Client: The target is the molybdopterin synthase sulfur carrier subunit from Gammaproteobacteria: MKVKVVYLARLSEDIKKSEEYVDIKDGTKISGLYDFLGLGAYGYDIFAAQNAVHASFDSIIRDNDEIAFFPTITGG

The starting nanobody, numbered sequentially, is: EVQLVESGGGLVQPGGSLTLSCAASGFIFSKSLMAWYRQAPGKKRELVAGITDDGYRFYMDSVKGRFTISRDNAKNSVYLQMNSLRAEDTAVYYCAADSWDPEDPDESSDYWGQGTLVTVSS

Predicted starting complex, target first:
């Protein structure tokens, strides 16, 4: 299935992309997409939004979804 | 000195509307992810909406379609338009920022405002 990935805030600058389309297996979770894209290499915590709604990494991605990744606000 | 100053809270009837504002100073606003959080009495603070430096907006599920976040980089301000308010929206609303310097990407900081109270009651 086809998914639009959007990279936001400093993540866009670190990965040197603003967006891309990827083909992934049906039933892939946001955590699986995160791992596929190697987003753990940047050393900060990342939020996800699924079609502009904040989403758990356990959420199942659907065909033609937009998944945005961005750094978390970790204030005290 | 960093400041985030919320305003626009108040008492409103269910179904009503309010606009919250947050004026920011003391950091590079145009490179900040801005967000609104809220905390009701006895509950955990929760994310309401966020807007990135590129203008991408995201929302918690229960407010999507009712609330709109926006920013004005010329005024160093972020806004939350709240429509179709419900009793469960009663909370203290906090402005928050994740600021970073693209010329020194290891320098990032989180900032929080003092909050503005929104009460939805008949």
């Amino acid at each position: 299935m086809k998914v639009k990935v959007v990279y936001l805030a400093r993540l866009s600058e670190d990965i040197k992309k603003s967006e891309e389309y990827v083909d992934i297996k049906d039933g892939t979770k946001i955590s699986g997409l995160y791992d596929f894209l190697g987003l753990g290499a940047y050393g900060y915590d990342i939020f996800a939004a699924q079609n502009a709604v904040h989403a758990s990494f356990d959420s199942i991605i659907r065909d033609n979804d937009e998944i945005a990744f961005f750094p978390t606000i970790t204030g005290g | 000195e960093v400041q985030l100053v919320e305003s626009g809270g108040g008492l409103v009837q269910p179904g009503g509307s309010l606009t919250l504002s947050c004026a920011a100073s003391g950091f590079i606003f145009s490179k900040s992810l801005m967000a609104w959080y809220r905390q009701a009495p006895g509950k955990k603070r929760e994310l309401v909406a966020g807007i990135t430096d590129d203008g991408y907006r995201f929302y918690m599920d229960s407010v999507k379609g009712r609330f709109t976040i926006s920013r004005d980089n010329a005024k160093n301000s972020v806004y939350l338009q709240m429509n179709s308010l419900r009793a469960e929206d009663t909370a203290v609303y906090y402005c928050a920022a994740d600021s970073w310097d693209p010329e020194d990407p290891d320098e990032s900081s989180d900032y929080w405002g003092q909050g503005t109270l929104v009460t939805v009651s008949s």

Consultant: Every structure and binding outcome here is computed rather than measured.

Client: What does Leu33→Ser/Phe58→His/Pro102→Ala do to the binder?

Consultant: It is predicted to be severely damaging, and no reliable pose emerges. Binder Leu33 and Phe58 originally meet target Phe70, while binder Pro102 has no steady contact. Lost hydrophobic cover is a plausible cause.

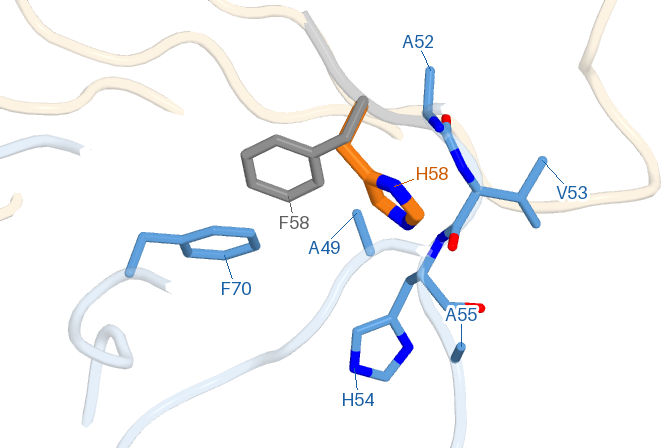
Phe58→His, overlaid on the starting pose (old side chain gray, new orange), near target Ala52, His54 and Phe70 (blue). In every panel, a dashed line is a polar contact in that particular model; the text goes by what most predictions agree on, which may be fewer bonds.

Client: And Tyr56→Met/Phe58→Ile/Trp100→His?

Consultant: Also severely damaging in the prediction, with no dependable pose. The original aromatic rings cover target Leu8, Phe70 and Arg10, respectively; their individual importance cannot be separated here.

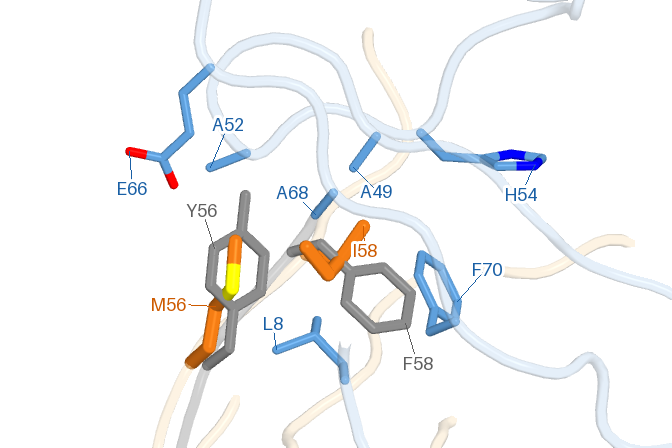
Tyr56→Met/Phe58→Ile near target Leu8, Glu66 and Phe70.

Client: What about Thr52→Ala/Trp100→Tyr/Asp106→Arg?

Consultant: This variant is predicted to be strongly advantageous and becomes the reference for further substitutions. Binder Ala52 still meets target Leu8, and the new tyrosine retains target Ala9, Arg10 and Glu13. The arginine reaches target Tyr42, whereas aspartate has no steady partner. Binder Tyr56 also gains contact with target Val6. No substitution earns the credit alone.

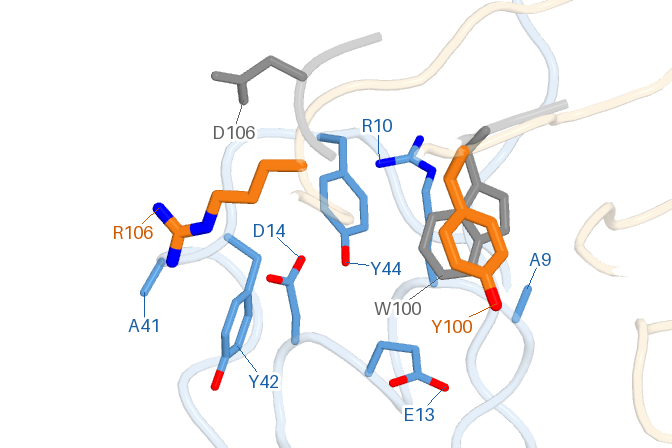
Trp100→Tyr/Asp106→Arg near target Arg10, Glu13, Asp14 and Tyr42.

Client: How does Ala96→Met fare?

Consultant: The prediction is that it is severely damaging. Either side chain touches target Ile73, but binder Leu47 loses target Phe47 and Phe70. The extra bulk probably shifts the fit.

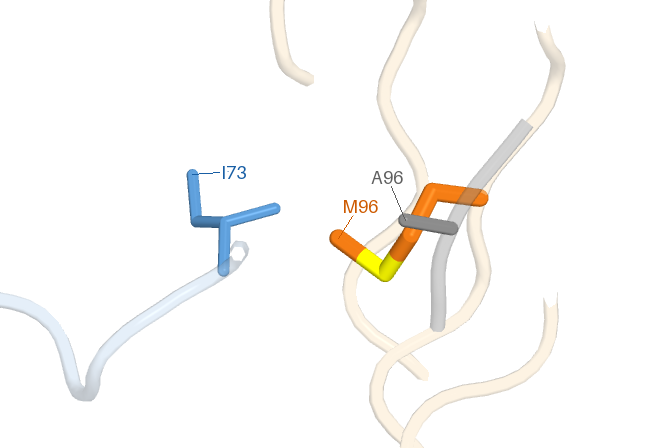
Ala96→Met beside target Ile73.

Client: And Tyr100→Gln?

Consultant: It is predicted to be damaging. Glutamine keeps target Arg10 but loses Ala9 and Glu13, and binder Arg106 leaves target Tyr42. A broad ring seems to cover this patch better and support the surrounding loop.

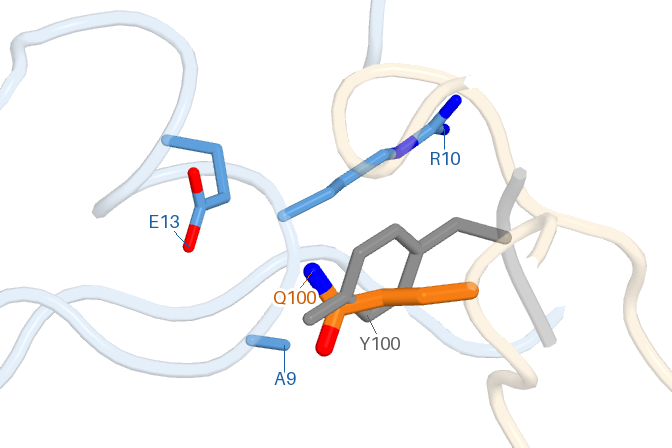
Tyr100→Gln near target Ala9, Arg10 and Glu13.

Client: What happens with Arg57→Ala?

Consultant: It is predicted to be tolerated, with essentially no change, so the reference stays. Both residues merely graze target Ala52, suggesting the long side chain contributes little.

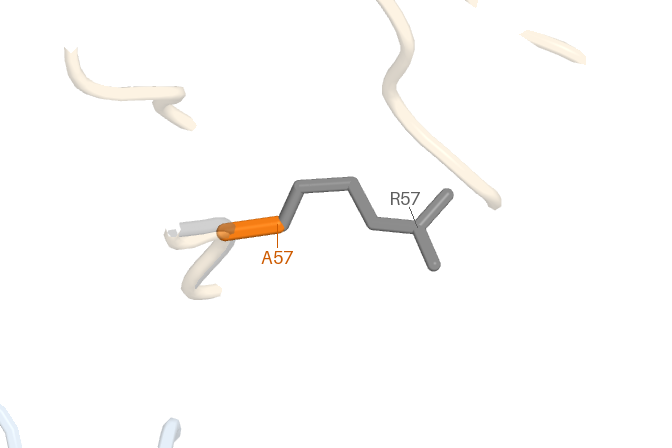
Arg57→Ala, with no target residue close enough to draw.

Client: And Ala52→Asp/Tyr59→Ala/Tyr100→Val?

Consultant: Together they are predicted to be severely damaging. Valine loses the ring's contacts with target Ala9, Arg10 and Glu13, while aspartate puts charge against hydrophobic target Leu8; either could hurt. Binder position 59 keeps its hydrogen bonds to target Ala52 and His54, which run between backbones.

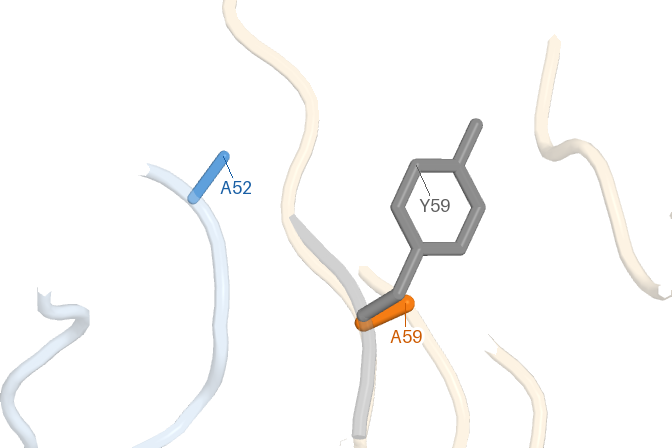
Tyr59→Ala beside target Ala52.

Client: What about Asp54→Tyr?

Consultant: Damaging, according to the prediction. Aspartate only brushes target Leu8, whereas tyrosine rests against it and hydrogen-bonds to the target's Tyr7 backbone. These added contacts do not explain the decline.

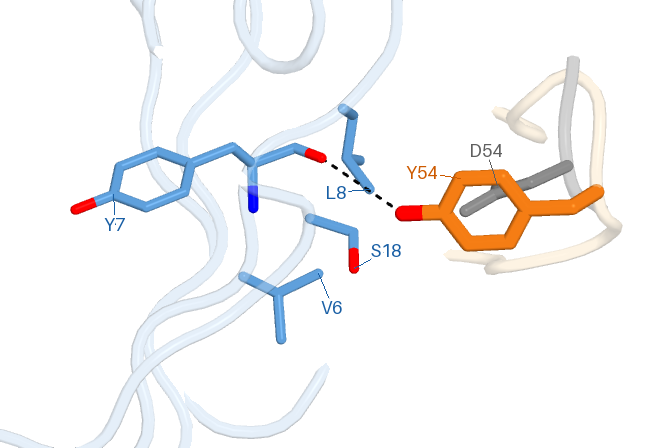
Asp54→Tyr near target Tyr7 and Leu8.

Client: And Asp110→Ala?

Consultant: This is predicted to be tolerated, roughly matching the reference without replacing it. Hydrogen bonds to target Thr74 vanish and contact with Ile73 fades, so the aspartate appears dispensable. A new salt bridge between binder Lys31 and target Glu13 may compensate.

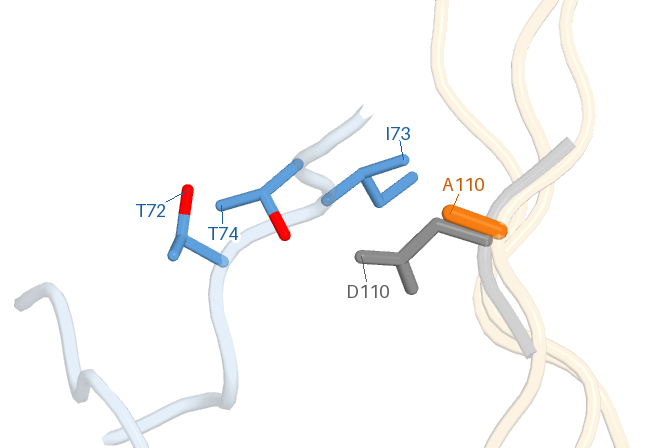
Asp110→Ala near target Thr72, Ile73 and Thr74.

Client: How about Arg57→Ala/Glu103→Asp/Ser108→Ala?

Consultant: The combination is predicted to be tolerated, with no real gain, and is not kept. Binder position 108 loses its hydrogen bond to target Arg10 but stays against it. The other two positions remain marginal to the interface.

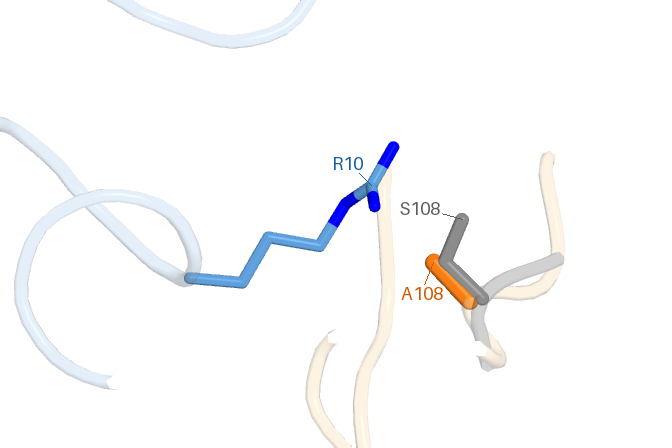
Ser108→Ala beside target Arg10.

Client: And Asp54→Gly/Ser108→Asp/Asp110→Glu?

Consultant: That variant is predicted to be damaging. Glycine gives up a faint touch on target Leu8, and glutamate keeps the hydrogen bond to target Thr74's backbone but not its side chain. Binder Asp108 loses target Arg10 despite their opposite charges. Binder Pro105 and Arg106 also shed contacts, suggesting a displaced CDR3 loop.

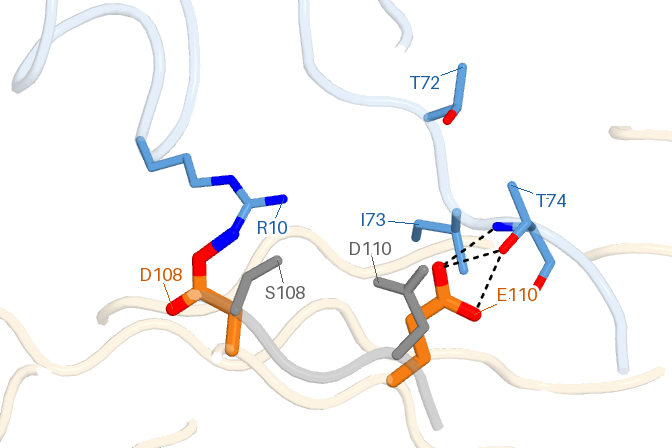
Ser108→Asp/Asp110→Glu near target Arg10, Ile73 and Thr74.

Client: What does Ala52→Thr/Glu103→Asp/Arg106→Ser do?

Consultant: Its predicted effect is severely damaging. Serine loses target Tyr42 and only skims Asp14, while binder position 103 stays out of contact. Threonine still meets target Leu8, but binder Tyr56 loses target Val6. This suggests that binder Ala52, Arg106 or both matter to the earlier gain.

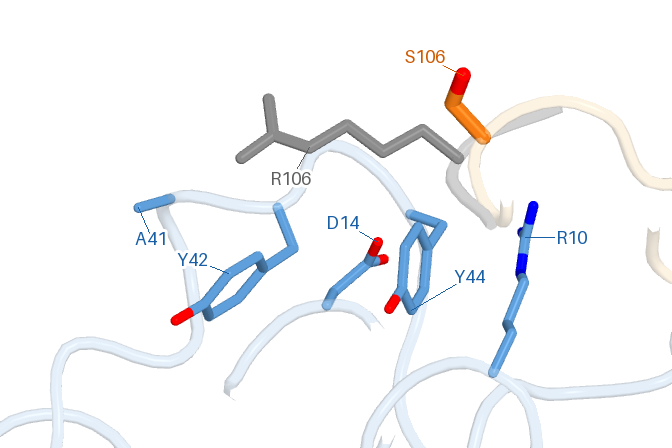
Arg106→Ser near target Asp14 and Tyr42.

Client: And Asp110→His?

Consultant: It is predicted to be advantageous, and this variant becomes the reference. Histidine preserves the contact with target Ile73 and the hydrogen bonds to Thr74. It also lies against target Thr74 and bonds to the Thr72 backbone. That fuller engagement of the target's tail probably explains the gain.

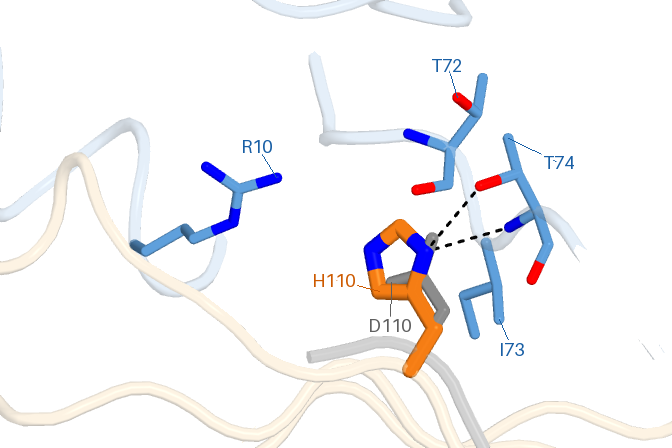
Asp110→His near target Thr72, Ile73 and Thr74.

Client: What about Tyr56→Ile?

Consultant: The substitution is predicted to be damaging. Tyrosine spans target Val6, Leu8, Glu66 and Ala68 and hydrogen-bonds to Glu66. Isoleucine retains only Leu8, presumably because it lacks the reach and the hydroxyl.

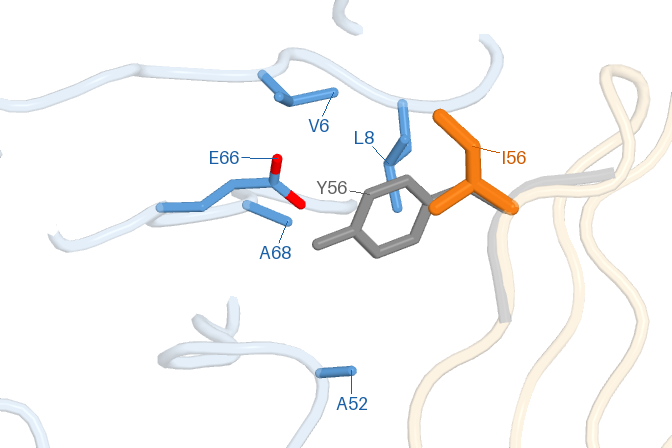
Tyr56→Ile near target Val6, Leu8, Glu66 and Ala68.

Client: And Leu33→Pro/Tyr56→Ile/Asp98→Arg?

Consultant: Severely damaging is the prediction, with no trustworthy pose. In the reference, binder Leu33 touches target Phe70 and Pro71, and binder Asp98 forms a salt bridge with target Arg10. Arginine could repel that partner and proline could distort the backbone, compounding the tyrosine's loss.

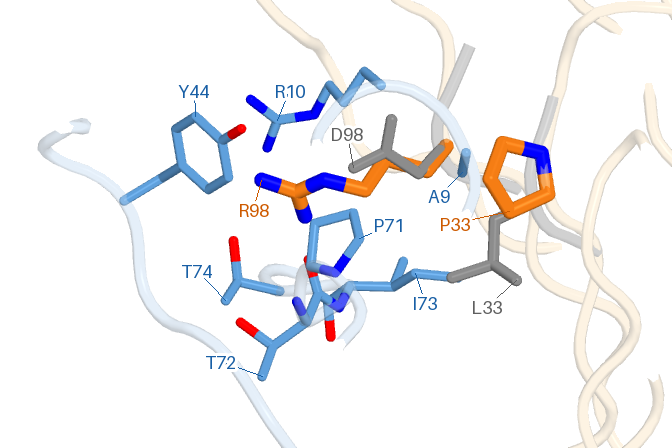
Leu33→Pro/Asp98→Arg, overlaid on the reference pose, near target Arg10, Pro71 and Ile73.

Client: How does Leu33→Thr/Asp54→Gly/Arg57→Tyr fare?

Consultant: It is predicted to be severely damaging. Threonine meets target Ile73 instead of Phe70 and Pro71, and binder Leu47 loses target His54 and Phe70. The other two positions have only glancing contacts to begin with, so disturbed hydrophobic packing is the likelier cause, though it is not isolated.

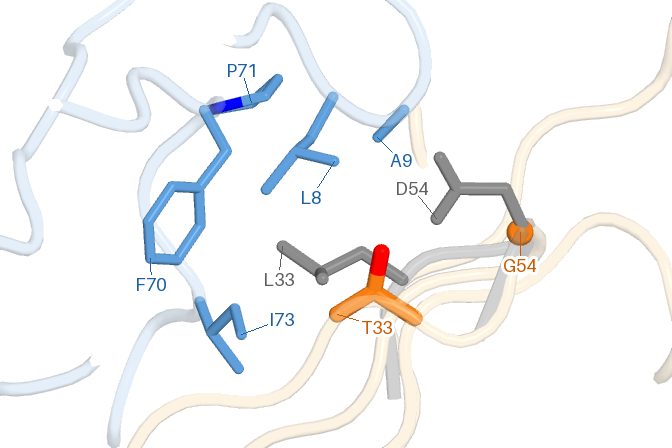
Leu33→Thr/Asp54→Gly near target Leu8, Phe70, Pro71 and Ile73.

Client: And Asp54→Pro/Tyr56→Gly/Arg106→Lys?

Consultant: This too is predicted to be severely damaging. Proline loses a faint contact with target Leu8, and glycine abandons nearly everything the tyrosine covers. Lysine touches target Asp14 but lacks arginine's salt bridge to it and its contact with target Tyr42. Several losses may add up.

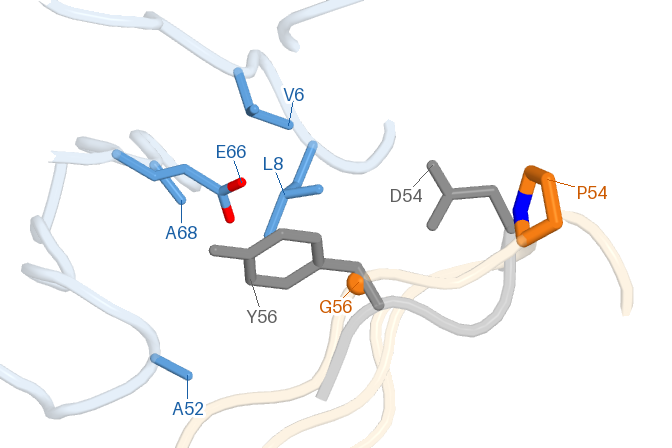
Asp54→Pro/Tyr56→Gly near target Val6, Leu8 and Glu66.

Client: Which design comes out best?

Consultant: The one carrying Thr52→Ala/Trp100→Tyr/Asp106→Arg/Asp110→His, a set predicted to be strongly advantageous over the start: EVQLVESGGGLVQPGGSLTLSCAASGFIFSKSLMAWYRQAPGKKRELVAGIADDGYRFYMDSVKGRFTISRDNAKNSVYLQMNSLRAEDTAVYYCAADSYDPEDPRESSHYWGQGTLVTVSS

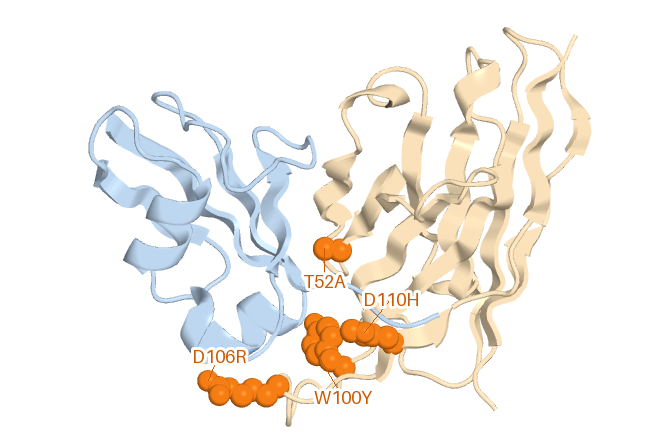
The final complex, target pale blue and binder pale orange, with side chains that differ from the start as orange spheres.

Client: So what does this target want from a binder?

Consultant: The predictions favor hydrophobic and aromatic cover for the target's strands. Binder Leu33, Leu47 and Phe58 surround target Phe70, and binder Tyr56 reaches from target Leu8 to Glu66. Alongside, binder position 59 pairs with the target through its backbone.

Around the target's Arg10, Glu13 and Asp14, they favor a ring at binder position 100. Binder Asp98 and Arg106 supply complementary charges, though neither is tested alone. Along the target's tail, they favor a small binder Ala96 against target Ile73, and binder His110 hydrogen-bonding to target Thr72 and Thr74.

On the binder, they argue against bulk at 96, tyrosine at 54 and removing the rings at 56 or 100. Less certainly, they disfavor polar residues at 33 or 52. Alanine is tolerated at 57 and 108, and extra contacts alone do not guarantee better predicted binding.